# Shaping a minibinder for SsrA-binding protein

The binder covers a surface of bacterial SsrA-binding protein that spans a patch of strands and loops and a helix near the C-terminus. Both regions mix charged and nonpolar side chains.

Target sequence: MKIFNRRAKHDYFLLESIEAGIALTGNEAKSLLLGRAELGSSFVRIRDGEAWLVGVNIPPHGGIQGHDPLRLRKLLLNKEEITSLETKMKQQKLTLVPVSLYNKGRLIKAKLALARGKRQFEKREAKRRKDLDREAEIALKDR

Starting binder, 70 residues in three helices: SREAKRKILRLLGRAYEEFKREFGDGSALEFKLFAEARAKVAGLSPEEKEVFDEFLPAAVRVVAREEARQ

Structure prediction before any mutation:
């Protein structure tokens, strides 16, 4: 089984990469082995000395209830690797993204890459953009 | 439609509040990814997704301005 982040090379300049394990539930592992996951809107956050896989959509296997497809998942990296990644991310203002998920025997692994976002091409008029920004600002700040 | 717009703006607002609660001072790029992931699992209609694609860049620009101000 191998699942690619199809946006990774399109949306980012990819730099160095490393392999990490993933702490999964049994149900999540079954879905992944069937190739059922979406990585296109995912990233990695380092928080309190631990690395967290954010925004990977793993749907439930067998329709169980109470499953959160976007559950935060701990990445299995040693302390030296986490420290090195965090330092590079801060110094170079880089994001860390999963490039692929795959099985290595019974274990499921992720290839993670340091990444720099590419510039987005804008096609809309400046007036329309300002109107949209005003409405979004209200929604984000107004409760 | 007006209902779709209201639903999407509410979704973006909830995503932003959850993002801040979970990650604090995350980047605008991370917020963009976070909001997209939530939209994908929300079961949006084609109309709702079109509205989401229209407003997501605006929400990201708002967050980017907040990021720069700090």
């Amino acid at each position: 089984m191998k699942i690619f982040n199809r946006r990774a090379k399109h949306d980012y300049f990819l730099l160095e990469s490393i392999e990490a394990g993933i702490a999964l539930t049994g149900n999540e592992a079954k879905s992944l082995l069937l190739g059922r996951a979406e990585l296109g809107s995912s990233f990695v956050r380092i928080r309190d000395g631990e690395a967290w896989l954010v925004g990977v959509n793993i749907p439930p296997h067998g329709g169980i209830q109470g499953h959160d497809p976007l559950r935060l998942r701990k990445l299995l990296l040693n302390k030296e690797e986490i420290t090195s990644l965090e330092t590079k991310m801060k110094q170079q203002k880089l994001t860390l993204v999963p490039v692929s998920l795959y099985n290595k025997g019974r274990l499921i692994k992720a290839k993670l890459a340091l990444a720099r976002g590419k510039r987005q091409f804008e096609k809309r008029e400046a007036k329309r953009r300002k109107d949209l920004d005003r409405e979004a600002e209200i929604a984000l700040k107004d409760r | 439609s007006r209902e779709a717009k209201r639903k999407i703006l509410r979704l973006l607002g909830r995503a932003y509040e959850e993002f801040k609660r979970e990650f604090g001072d995350g980047s605008a790029l991370e917020f963009k990814l976070f909001a997209e992931a939530r939209a994908k699992v929300a079961g949006l209609s084609p109309e709702e997704k079109e509205v989401f694609d229209e407003f997501l860049p605006a929400a990201v620009r708002v967050v980017a301005r907040e990021e720069a101000r700090q």

All structures and binding effects here are computed, not measured, and may be mistaken. Substitutions always refer to the binder, and the starting design is the first running best.

## Design 1

What do Glu17Gln and Ala37Val do?

Prediction: They are strongly disfavored by the calculation, which finds no reliable binding pose. Glutamine cannot keep Glu17's salt bridge to target Arg143, and valine may crowd the spot where alanine meets target Leu70.

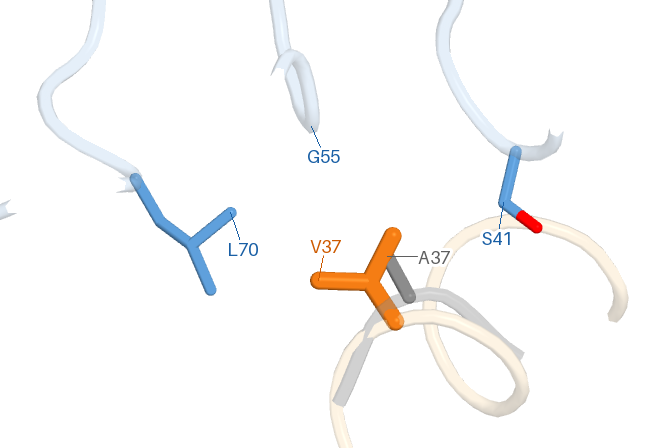
Ala37Val near target Ser41, Gly55 and Leu70, with the old side chain gray, the new orange and target residues blue. Throughout, dashed lines are the polar contacts of just the one model drawn; the discussion ignores those that don't recur across predictions.

## Design 2

How do Leu9Val, Glu22Lys and Glu36Pro fare?

Prediction: This is a far poorer predicted binder, with no dependable placement. The original leucine touches target Ala139, and the glutamates pair with target Arg47 and Arg7. Charge reversal and a proline within helix 2 are both plausible causes.

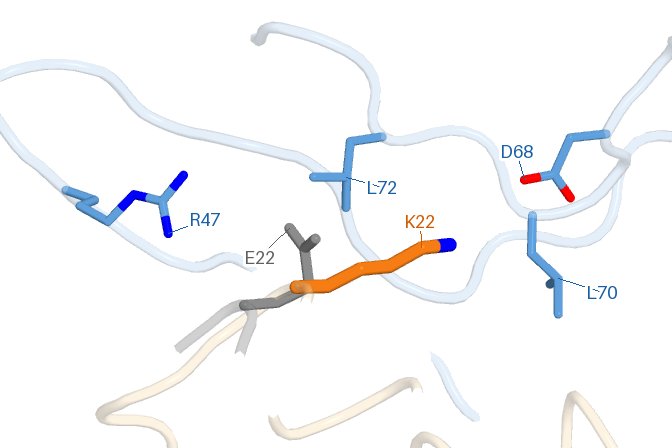
Glu22Lys near target Arg47 and Leu72.

## Design 3

What follows from Arg14Glu and Lys32Arg?

Prediction: They are expected to enhance affinity, and this design becomes the running best. Arg14 has no steady contact, whereas Glu14 grazes target Arg143, perhaps offering a better charge match. Position 32 stays positive beside target Arg7, so the contacts explain little of the gain.

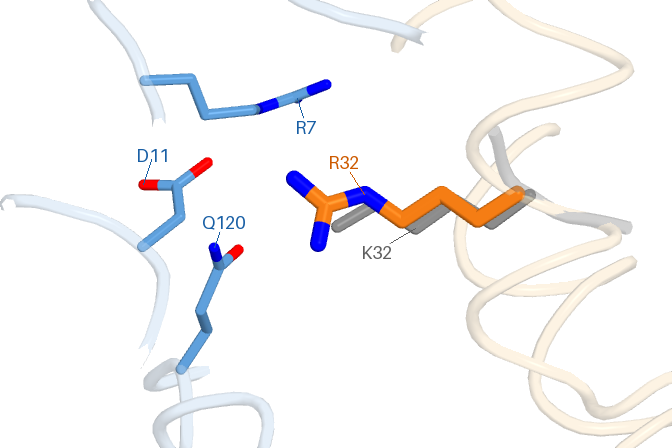
Lys32Arg near target Arg7, Asp11 and Gln120.

## Design 4

What about Gly13Met, Asp25Ser and Ala37Ser?

Prediction: The trio is predicted to improve binding and is carried into the running best. Met13 rests against target Ala139 and Leu140, which glycine hardly reaches. Ser25 trades a salt bridge with target Arg45 for a backbone hydrogen bond, while Ser37 keeps alanine's contacts. Added nonpolar burial may help, though no substitution is tested alone.

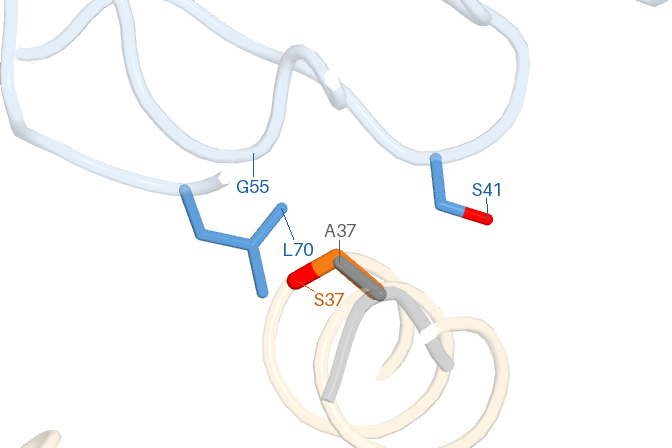
Ala37Ser beside target Ser41, Gly55 and Leu70.

## Design 5

Do Ser37Ile, Arg38Met and Val62Asn help or hurt?

Prediction: They come out far behind in the calculation. Val62 nestles against target Ala136, Glu137 and Leu140; asparagine gains a hydrogen bond but leaves the alanine and leucine. Ile37 adds contact with target Ser41, while Met38 nearly loses target Leu70. Lost nonpolar packing probably outweighs the gains.

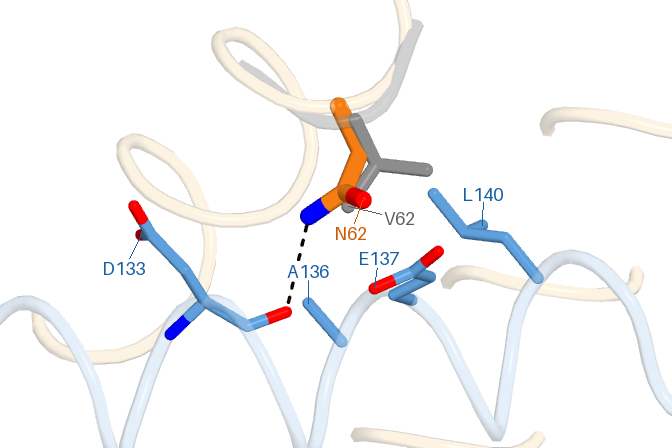
Val62Asn among target Asp133, Ala136, Glu137 and Leu140.

## Design 6

What happens with Glu22Arg and Gly26Ala?

Prediction: The pair is expected to reduce affinity. Arg22 keeps the backbone hydrogen bond to target Arg47 but forfeits the salt bridge, a likely cost. In the binder's loop, Ala26 loses glycine's faint contact with target Arg45.

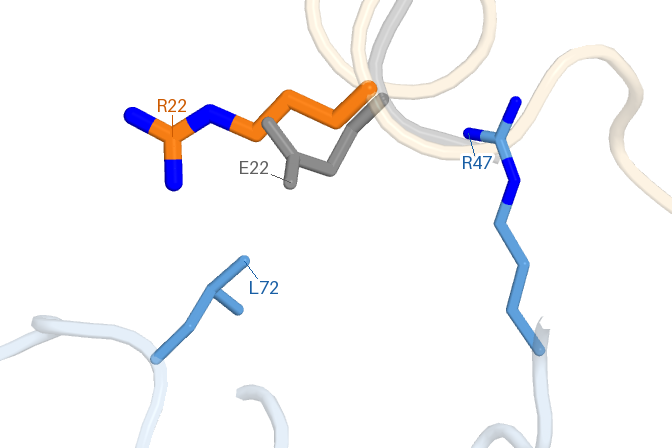
Glu22Arg beside target Arg47 and Leu72.

## Design 7

How do Lys5Tyr, Glu30Gly and Ala58His compare with the running best?

Prediction: The calculation heavily disfavors them and cannot place the binder confidently. The charges that pair with target Glu135 and Arg45 disappear. Histidine may also be too bulky for alanine's place against target Leu132 and Asp133.

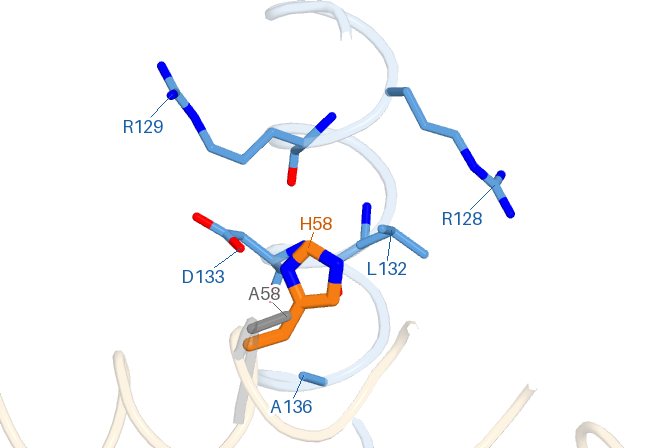
Ala58His, laid onto the earlier design's pose, near target Leu132 and Asp133.

## Design 8

What is the effect of Leu29Tyr and Glu66Met?

Prediction: They are predicted to impair binding severely. Tyr29 keeps its packing and adds a hydrogen bond to target Tyr12. Met66 still touches target Lys141 but cannot form glutamate's salt bridge. That loss may matter, although these modest changes hardly explain so large a drop.

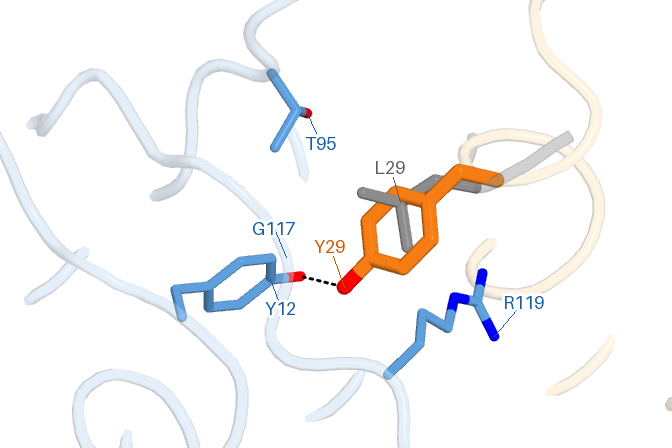
Leu29Tyr near target Tyr12 and Thr95.

## Design 9

Where do Glu22Arg, Glu30Arg and Arg61Gly lead?

Prediction: The result is a much poorer predicted binder whose pose is uncertain. Arginines replace the acidic partners of target Arg47 and Arg45, probably bringing repulsion. Glycine removes the side chain that bridges target Glu122 and Asp133.

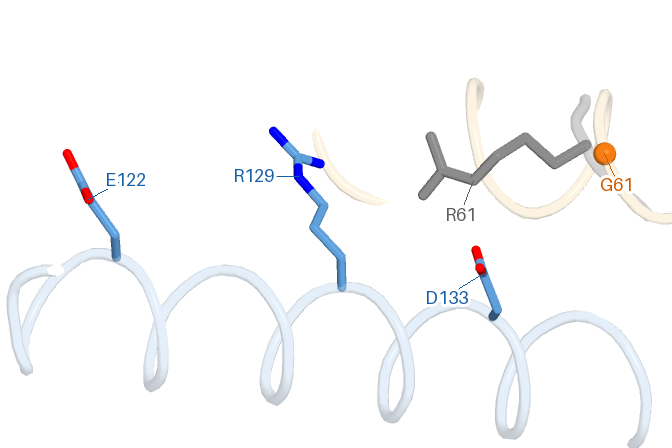
Arg61Gly near target Glu122, Arg129 and Asp133.

## Design 10

What do Phe19Tyr and Phe55Arg bring?

Prediction: Computed binding is about level, so the running best stays. Either ring at position 19 only brushes the target. Arg55 keeps contact with target Leu132 and pairs with target Glu135, while binder Lys5 loses its own bridge to that glutamate. Gains and losses may cancel.

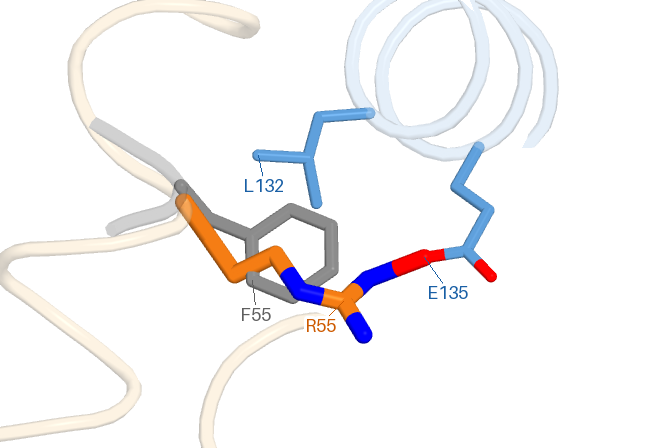
Phe55Arg beside target Leu132 and Glu135.

## Design 11

How does the binder respond to Glu22Lys and Val41Phe?

Prediction: Expected affinity falls sharply. Lys22 gives up the salt bridge to target Arg47 and contact with target Leu72. Phe41 reaches target Asn57 and Pro69, but binder Lys40 loses its bridge to target Glu38, suggesting that the ring disturbs its neighbors.

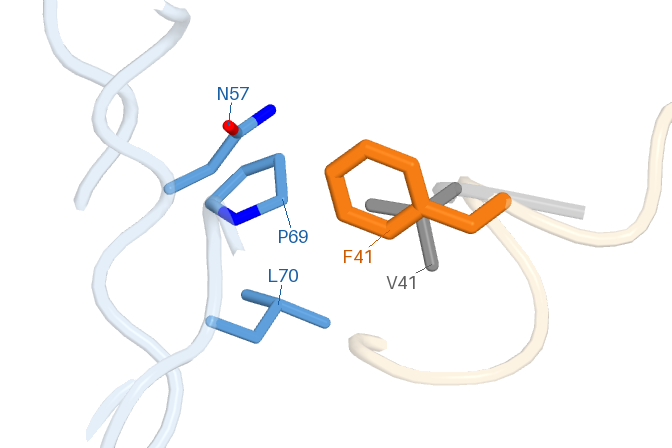
Val41Phe near target Asn57, Pro69 and Leu70.

## Design 12

What comes of Glu22Leu and Glu36Arg?

Prediction: This design comes out behind in the calculation. Leu22 still lies against target Leu72 but has no charge for target Arg47. Arg36 loses both the salt bridge to target Arg7 and the hydrogen bond to target Ser41. These target arginines appear to prefer acidic partners.

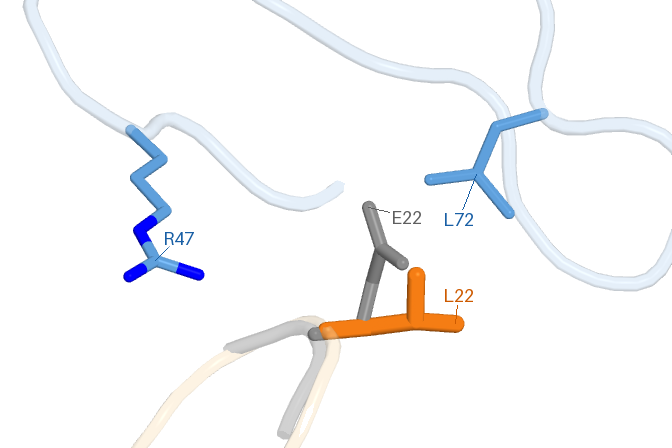
Glu22Leu beside target Arg47 and Leu72.

## Design 13

Do Glu22Asp and Phe55Leu change the picture?

Prediction: Together they make a poorer predicted binder. Aspartate keeps the negative charge yet loses the salt bridge to target Arg47 and contact with target Leu72, so length may matter too. Leu55 retains target Leu132 but no longer lies against target Glu135.

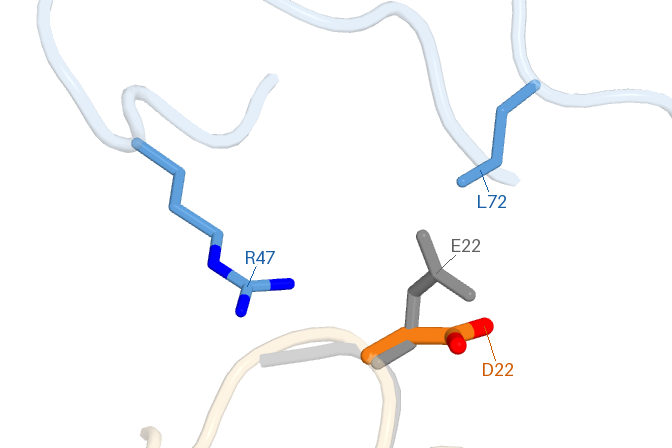
Glu22Asp beside target Arg47 and Leu72.

## Design 14

What results from Ser25Asn, Arg32Glu and Lys40Asn?

Prediction: The combination is disfavored by the calculation. Asn25 keeps the backbone hydrogen bond to target Arg45, and like charges near target Arg7 are removed. However, Asn40 lacks lysine's salt bridge to target Glu38, and binder Met13 slips off target Leu140, possibly outweighing that relief.

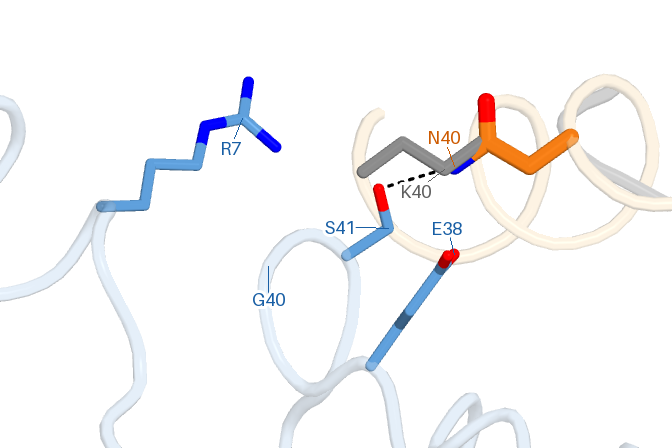
Lys40Asn near target Arg7, Glu38 and Ser41.

## Design 15

How do Glu17Asp, Glu22Ala and Leu29Met perform?

Prediction: They are expected to reduce affinity greatly. Asp17 gains a salt bridge to target Arg143, but Ala22 loses the one to target Arg47. Met29 only skims target Tyr12 and Thr95, where branched leucine seems to fit more snugly.

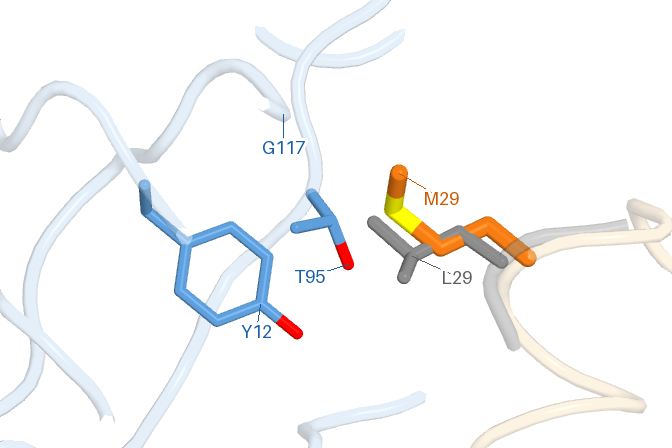
Leu29Met near target Tyr12, Thr95 and Gly117.

## Design 16

What happens with Arg32Lys, Phe34Tyr and Glu54Ile?

Prediction: These substitutions are predicted to impair binding. Lys32 and Tyr34 preserve the earlier contacts. Ile54 still meets target Leu132 but loses the salt bridge to target Arg128, the most visible candidate for the decline.

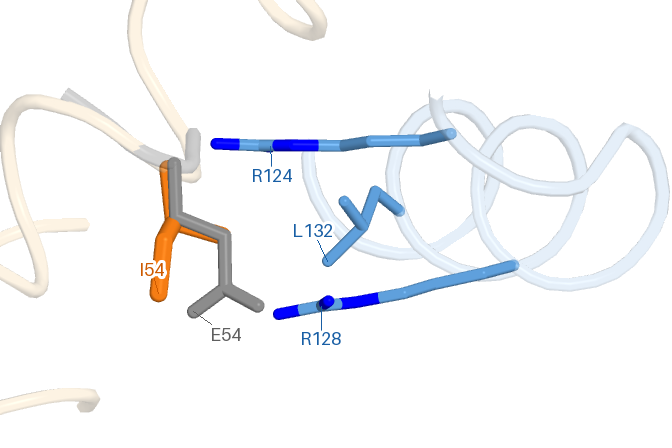
Glu54Ile near target Arg124, Arg128 and Leu132.

## Which design leads overall?

Design 4 is a far better predicted binder than the start. It combines Gly13Met, Asp25Ser and Ala37Ser with the inherited Arg14Glu and Lys32Arg.

Final sequence: SREAKRKILRLLMEAYEEFKREFGSGSALEFRLFAESRAKVAGLSPEEKEVFDEFLPAAVRVVAREEARQ

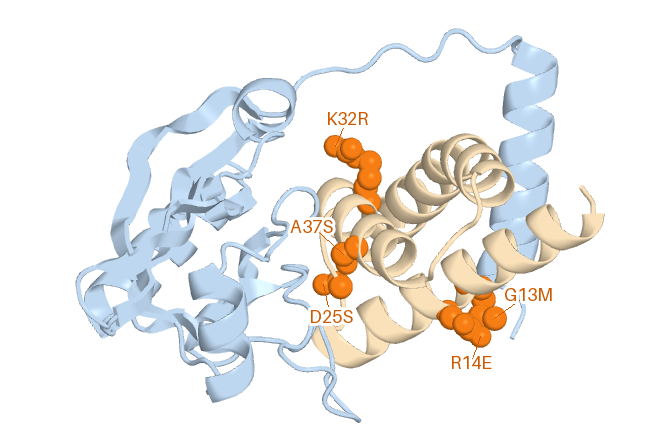
The final complex, with the target pale blue, the binder pale orange and side chains that differ from the start as orange spheres.

## What does this target want from a binder?

Because substitutions come in groups, preferences at single positions are inferences. Along the target's helix, the predictions favor nonpolar binder residues Leu9, Met13, Ala58 and Val62 against target Leu132, Ala136, Ala139 and Leu140. Around them, binder Glu54, Arg61 and Glu66 meet opposite charges, and position 55 appears to accept phenylalanine or arginine.

Across the strands and loops, the predictions favor binder glutamates at 22, 30 and 36, facing target Arg47, Arg45 and Arg7, and binder Lys40 facing target Glu38. Binder Phe23, Leu29, Leu33 and Phe34 supply nonpolar packing. Every design that replaces Glu22 falls behind, even with aspartate.

The calculations argue against removing or reversing these paired charges, adding bulk at binder positions 37, 41 or 58, making position 62 polar, and introducing proline or glycine into the contacting helices.